Side-chain changes in a nanobody against a YXWGXW repeat protein

The target was a YXWGXW repeat-containing protein from Bacteroidota.

Target sequence: MKKIASFLILLSVLTLGGNKSFGQIIVRVRPARPAVVINRPPAPSPRHVWVDEDWQLSGGRYVWHGGYWTAPPRPGAFYVRGHWRNTRRGSIWVPGHWR

Starting nanobody, numbered sequentially along the chain: QVQLVESGGGLVQAGGSLRLSCAVSGRTDSLNILGWFRQAPGKEREFVAGILVITGLTYVADSAKGRFTISRDNAKNSVYLQMDSLKPEDTALYYCAALRGPGGPSSVEPDDYDYWGQGTQVTVSS

Backbone model:
Amino acid sequence: MKKIASFLILLSVLTLGGNKSFGQIIVRVRPARPAVVINRPPAPSPRHVWVDEDWQLSGGRYVWHGGYWTAPPRPGAFYVRGHWRNTRRGSIWVPGHWR
Amino acid sequence: QVQLVESGGGLVQAGGSLRLSCAVSGRTDSLNILGWFRQAPGKEREFVAGILVITGLTYVADSAKGRFTISRDNAKNSVYLQMDSLKPEDTALYYCAALRGPGGPSSVEPDDYDYWGQGTQVTVSS
């Protein structure tokens, strides 16, 4: 049995007009990116933003999920990149979003 | 049920090129990643290259940087590995693999992949 599951806090909040998904665990050691070279496909449009770092929970651990194009949901939106946030017990991944 | 059949292996001199093919059949509609692994004698299977089916993003192991290119032909349900500037250390049995569940460019371990081909031998002579 993995002890990581005992610290899993999963909260998904879906509201009209603004959606944020929560899925976070605290990790003592930040996961490493895989030792690979990523070749991005052409942008689908000039307004798309390349997200090279993203993390997703799978099986109680963060899996690197970066390497995709994302489009603004509305004119004038700008992308706020995800980042790791330090806490007293370790790090939490804060996902990117459009503002 | 997914079936993967590799072809295109063979003997090639160092510095040469070879193109591997993988025919993908069966229930392919839920596959997320198609990839290539290799296993040299006395070594564990190691990641070579992968392609995300929906986005077309490719990723390659550092050891193959600038030399190997993965591509996909949707019409033929085929995945290719173009191998250029081959070295003797590229000698291995090359496997095509497919991942059905969640994954991304961190999916570089054999245990991440659900379906495997039989492999095709690549031998690079000095």

All structures and binding effects described here were computed rather than measured, and they may be mistaken.

Variant 1. With threonine in place of both Leu57 and Gly104 of the binder, predicted affinity was compromised. The changes shortened a hydrophobic side chain in CDR2 and added a branched one to CDR3. Neither the starting nanobody nor the variant could be placed reliably on the target, so no contact explained the loss. The starting design remained the parent sequence.

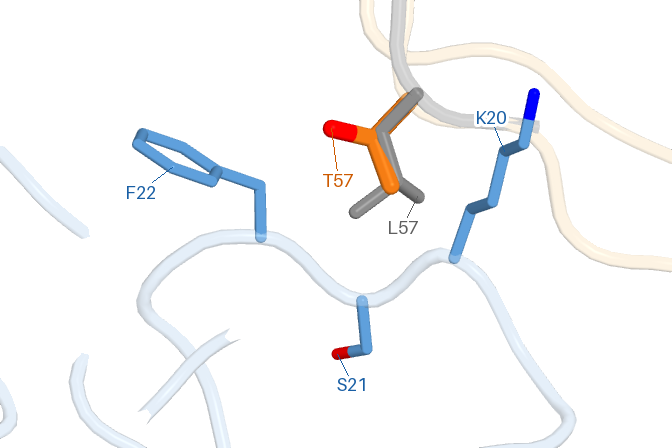
Threonine in place of binder Leu57, with the old side chain gray, the new one orange, and target Lys20, Ser21 and Phe22 blue. These views use one predicted model apiece and draw its polar contacts as dashes; only those that persist from model to model count as bonds in the text.

Variant 2. Next to the parent sequence, a binder with threonine in place of Leu57 and aspartate in place of Glu109 was predicted to bind worse. The second change kept a negative charge in CDR3 but shortened its reach. The binding mode stayed uncertain, and the pair was dropped.

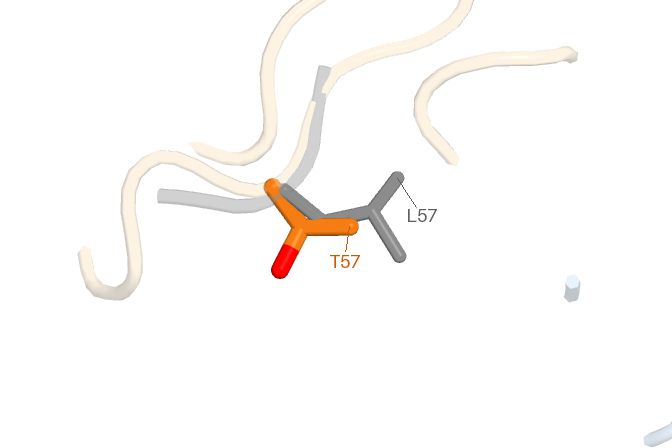
Threonine in place of binder Leu57, with no target residue near enough to draw.

Variant 3. Aspartate in place of binder Glu109 was evaluated alone, and the result was a looser predicted binder than the parent sequence. Since the charge was conserved, side-chain length seemed to matter, although there was no dependable structure to show why.

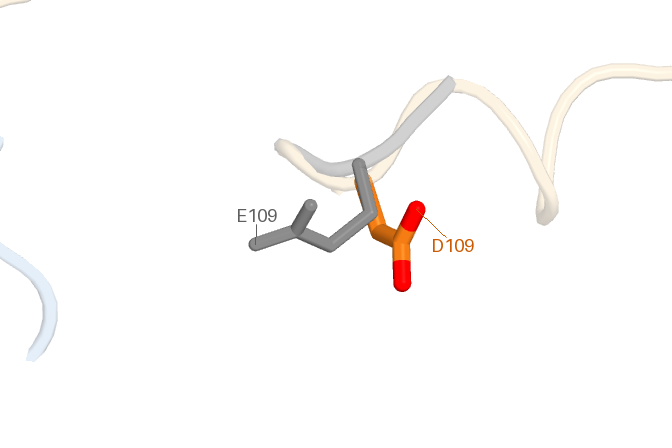
Aspartate in place of binder Glu109, with the two binders superposed.

Variant 4. Threonine in place of binder Gly103 led to a predicted loss of affinity. Glycine permits backbone shapes that threonine resists, so CDR3 may have needed that freedom. Without a settled binding mode, this remained conjecture.

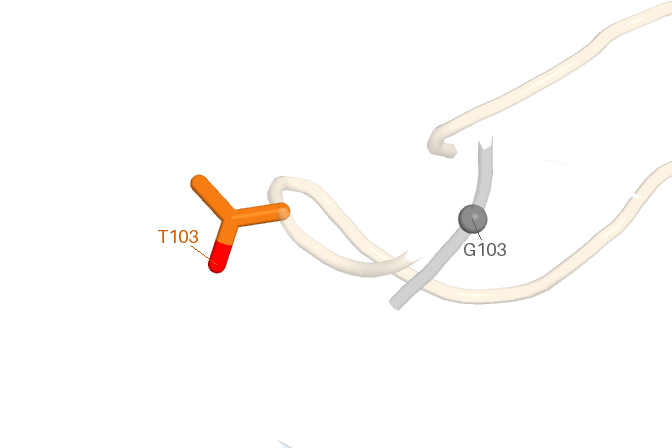
Threonine in place of binder Gly103, with no target residue in range.

Variant 5. Introduced alone into this binder, threonine in place of Leu57 was a setback for predicted binding. The smaller, more polar residue was thus unfavorable in the starting sequence and may have contributed to the losses in variants 1 and 2. Its contacts could not be assigned with confidence.

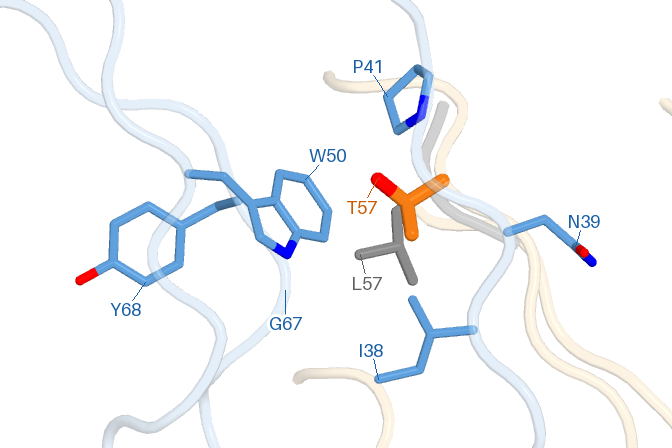
Threonine in place of binder Leu57, with target residues including Pro41, Trp50 and Gly67.

Variant 6. With serine in place of Asp29 and phenylalanine in place of Tyr59, the binder's predicted affinity was essentially unaltered. Removing a charge from CDR1 and a hydroxyl from CDR2 left its position on the target unresolved, and neither change was kept.

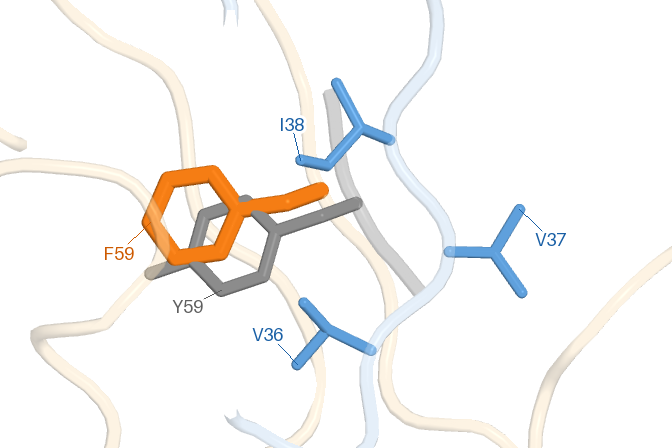
Phenylalanine in place of binder Tyr59, with target Val36, Val37 and Ile38.

Variant 7. Compared with the parent sequence, a binder with leucine in place of Thr55 and tryptophan in place of Leu57 was expected to bind less well. Adding hydrophobic bulk to CDR2 produced no well-defined complex, and the effects of the two changes could not be separated.

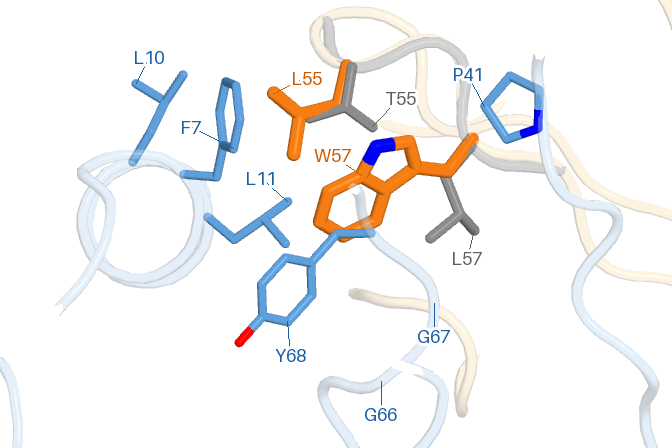
Leucine and tryptophan in place of binder Thr55 and Leu57, with target residues including Phe7, Pro41 and Tyr68.

Variant 8. Threonine in place of Leu57 was evaluated with leucine in place of Val108, and the resulting nanobody was a tighter predicted binder than the parent sequence. A well-defined complex now emerged. Binder Thr57 hydrogen-bonded to the backbone of target Gly67, while binder Leu108 in CDR3 rested against target Pro34 and Val36. Because Thr57 alone had been unfavorable, Leu108 appeared to make the difference, perhaps by reaching a nonpolar patch that the shorter valine could not. Whether it needed Thr57 was untested. This variant became the parent sequence.

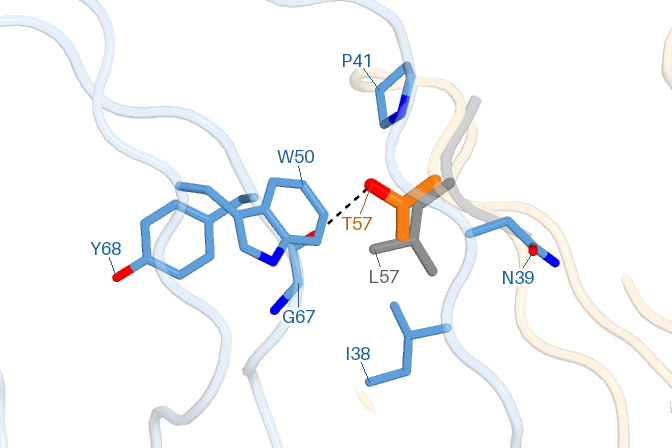
Threonine in place of binder Leu57, with target Ile38, Asn39, Pro41, Trp50, Gly67 and Tyr68.

Variant 9. Tryptophan in place of Ser107 and tyrosine in place of Asp112, both in the binder's CDR3, led to a large predicted loss of affinity. Ser107 had only grazed target Val63 and Trp64, whereas Asp112 had formed a salt bridge with target Arg61. The variant had no reliable binding mode. Crowding by the indole ring, removal of the charge, or both could have been responsible.

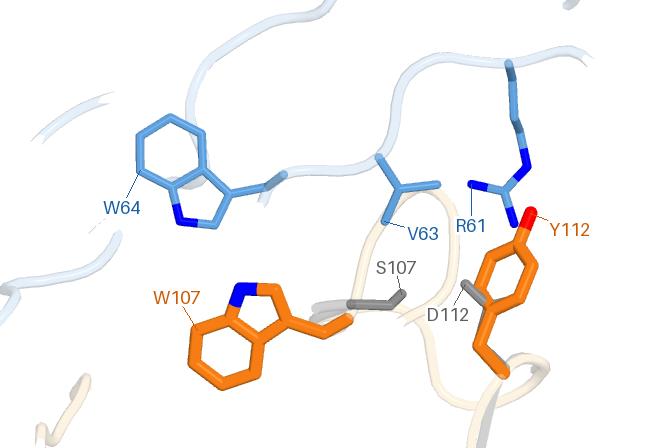
Tryptophan and tyrosine in place of binder Ser107 and Asp112, with target Arg61, Val63 and Trp64.

Variant 10. Introduced together into the binder, asparagine in place of Ser106 and glutamine in place of Asp112 were a severe setback for predicted binding. Ser106 had made a main-chain hydrogen bond with target Trp64, and had both touched and hydrogen-bonded to target His65. Asparagine may have been too large for that fit, and neutral glutamine could not preserve the salt bridge to target Arg61. The complex again became ill-defined.

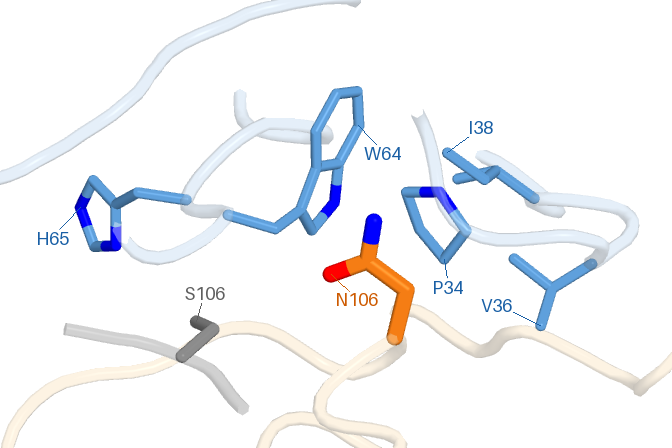
Asparagine in place of binder Ser106, with target residues including Trp64 and His65.

Variant 11. With histidine in place of Thr58 and glutamate in place of Pro105, the binder's predicted affinity was badly compromised. Thr58 in CDR2 had paired backbone to backbone with target Asn39, a strand residue, and hydrogen-bonded to its side chain as well. Pro105 in CDR3 had lain against target Gln56 and Val63. No dependable arrangement survived, possibly because histidine disturbed the strand pairing or because glutamate put a flexible, charged group where a rigid ring had been.

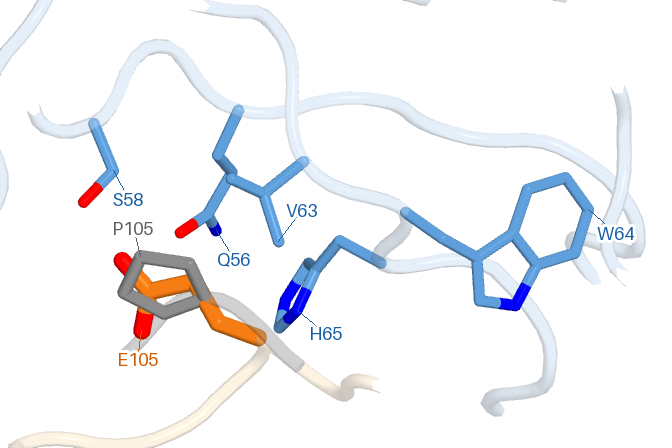
Glutamate in place of binder Pro105, with target residues including Gln56 and Val63.

Variant 12. Next to the parent sequence, a binder with threonine in place of Ser106 was predicted to bind far worse. Threonine kept the hydroxyl and added only a methyl group, yet the nanobody could no longer be positioned with confidence. The close approach to target Trp64 and His65 probably left little room for anything larger than serine, a reading that also fitted variant 10.

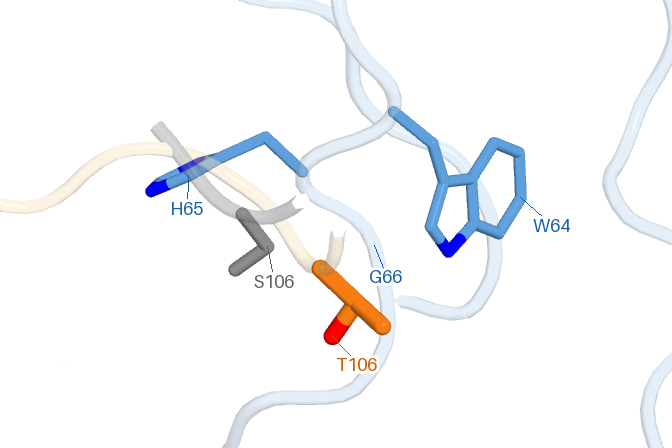
Threonine in place of binder Ser106, with target Trp64, His65 and Gly66.

Variant 13. Tyrosine in place of binder Thr55 was evaluated next, and it gave a tighter predicted binder than the parent sequence. The threonine in CDR2 had scarcely reached target Pro41, whereas tyrosine lay against target Tyr68. The long aromatic side chain presumably bridged a gap to an aromatic part of the target. The change was carried forward with Thr57 and Leu108.

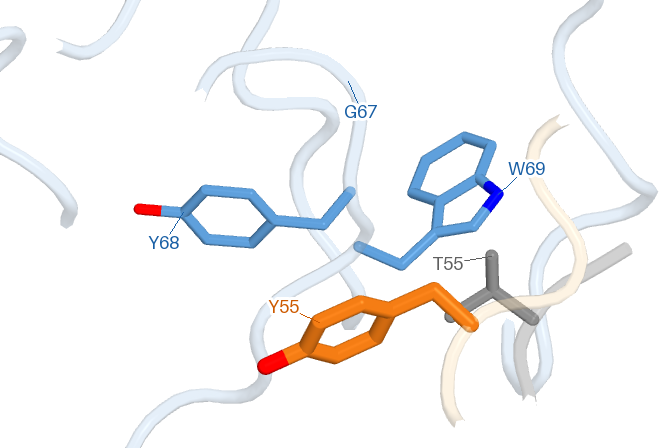
Tyrosine in place of binder Thr55, with target Gly67, Tyr68 and Trp69.

Variant 14. Phenylalanine in place of binder Tyr59, with threonine in place of binder Gly104, led to a large predicted gain in affinity. Tyr59 had touched target Val36 and Ile38 and hydrogen-bonded to the backbone of Gly66; Phe59 settled against target Ile38, Trp64 and Gly67. Position 104 traded a backbone hydrogen bond to target His65 for packing against that residue. Nearby, binder Tyr55 left target Tyr68 to touch Pro44 and hydrogen-bond to His48, while binder Leu52 gained contact with Tyr68. Binder Thr57 and Pro105 lost their packing with target Gly67 and Val63, respectively. Losing the hydroxyl may have let the ring at position 59 sit more snugly among nonpolar groups, but neither change was tested alone. Both had appeared without benefit in variants 1 or 6, suggesting that context mattered. This became the parent sequence.

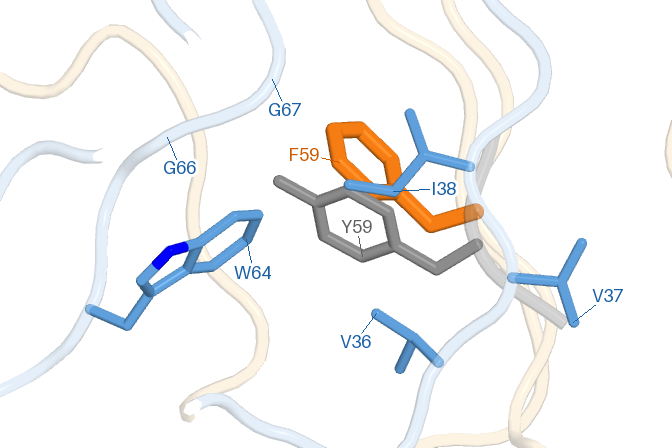
Phenylalanine in place of binder Tyr59, with target residues including Ile38, Trp64 and Gly67.

Variant 15. Introduced into the binder's CDR3, glycine in place of Leu99 and serine in place of Asp111 were a major setback for predicted binding. Neither position made a lasting target contact before or after. Nevertheless, binder Leu52 parted from target Tyr68, binder Phe59 parted from target Trp64, and the backbone of binder Ser106 lost its hydrogen bond to target His65. This suggested an indirect effect on loop shape.

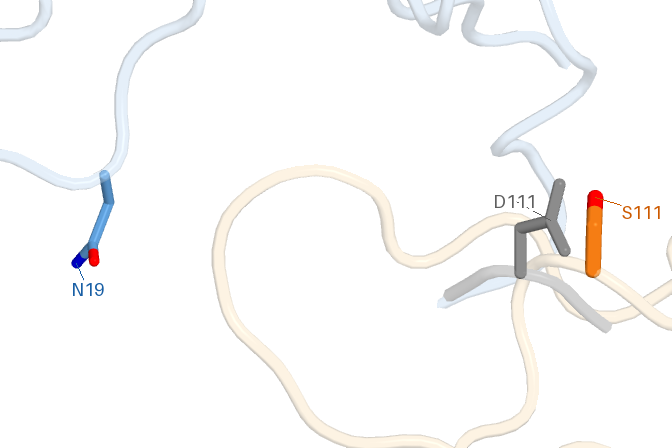
Serine in place of binder Asp111, with target Asn19.

Variant 16. With serine in place of both Asp29 and Asp111, the binder's predicted affinity was about the same, and the parent sequence was retained. Neither site engaged the target steadily in either form. The tolerance of Ser111 here pointed to Gly99 as the likelier cause of the preceding loss, perhaps because leucine had braced CDR3.

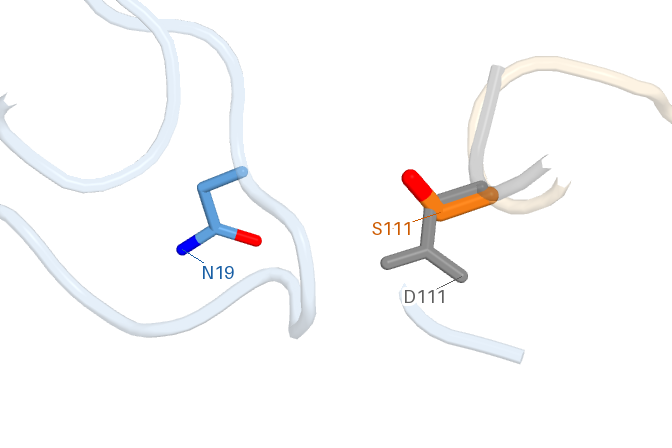
Serine in place of binder Asp111, shown with target Asn19.

Variant 17. Beside the parent sequence, a binder with tyrosine in place of Pro105 and glutamine in place of Ser107 was expected to bind much more weakly. Pro105 had rested on target Tyr68; tyrosine met His65 instead. Ser107 had only brushed target His65; glutamine hydrogen-bonded to the backbone of Gly66. Binder Ser106 gained contact with target Val63, but its backbone lost the hydrogen bond to His65. Binder Leu52 and Thr104 also ceased packing against target Tyr68 and His65, respectively. The larger residues apparently made their contacts at the expense of the surrounding fit.

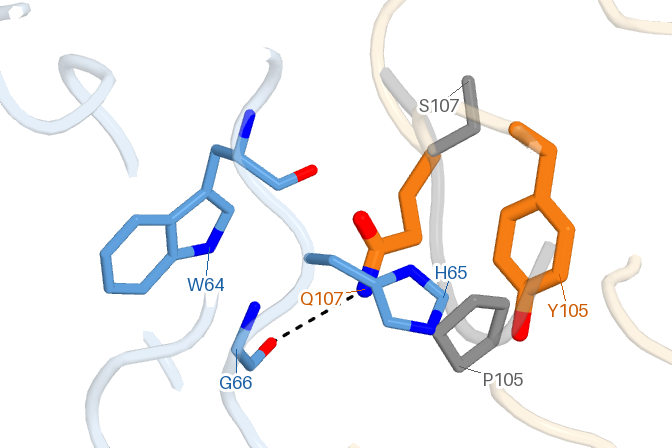
Tyrosine and glutamine in place of binder Pro105 and Ser107, with target Trp64, His65 and Gly66.

Variant 18. Alanine in place of Ile33 was evaluated with aspartate in place of Glu109, and the resulting nanobody was a far looser predicted binder than the parent sequence. Binder Glu109 had lain against target Val63, but aspartate held no steady contact. The nanobody shifted, separating its Thr57 from target Trp50 and breaking hydrogen bonds between its Ser106 and target His65. Insufficient reach at position 109 was consistent with variant 3. However, although neither residue at CDR1 position 33 engaged the target, alanine may also have weakened the binder's internal packing.

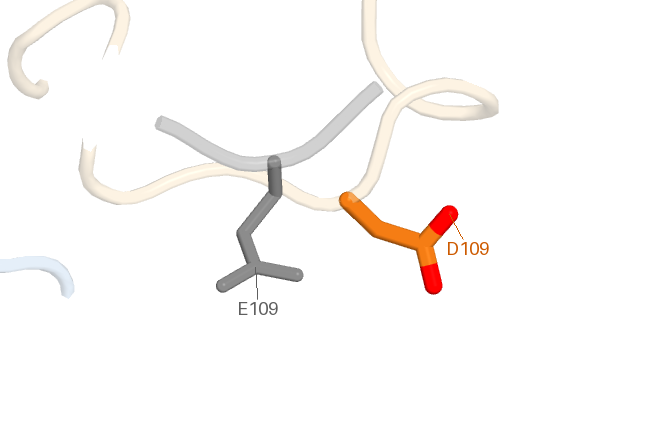
Aspartate in place of binder Glu109, with no target residue close enough to show.

The best design overall was variant 14, which carried Tyr55, Thr57, Phe59, Thr104 and Leu108. Its interface was modelled with confidence, and it was predicted to bind far better than the starting nanobody.

Final sequence: QVQLVESGGGLVQAGGSLRLSCAVSGRTDSLNILGWFRQAPGKEREFVAGILVIYGTTFVADSAKGRFTISRDNAKNSVYLQMDSLKPEDTALYYCAALRGPGTPSSLEPDDYDYWGQGTQVTVSS

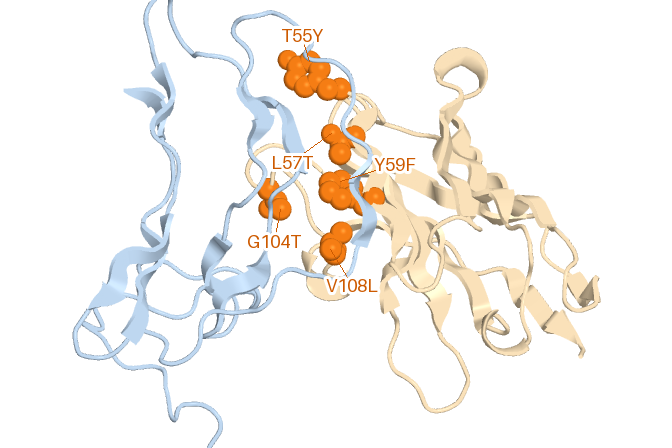
The whole final complex, with the target pale blue, the binder pale orange, and side chains that differ from the start as orange spheres.

The predictions favored a binder that combined backbone pairing with nonpolar packing along the target's Pro34 to Asn39 stretch. Binder Thr58, Val60 and Asp62 paired with the main chain of target Asn39, Val37 and Ala35, while framework Phe47 and Lys65 covered target Val36 and Val37. Hydrophobic side chains, leucine at binder position 108 and phenylalanine at 59, linked this stretch to target Trp64. In CDR2, a hydrogen-bonding aromatic residue suited position 55, beside target Pro44, His48 and Trp69. Binder Leu52 met target Tyr68, and binder Thr57, unfavorable on its own, bonded to the backbone of target Gly67.

Around target His65, the predictions favored a compact CDR3 with Thr104, Pro105 and especially an unbranched serine at 106, followed by a glutamate at 109 long enough to reach target Val63. They disfavored added bulk at binder positions 105 to 107 and a shorter acid at 109. On the weaker evidence of paired changes, they also argued against replacing binder Thr58 or Asp112, or trimming Ile33 and Leu99, which may have supported the loops without steadily touching the target.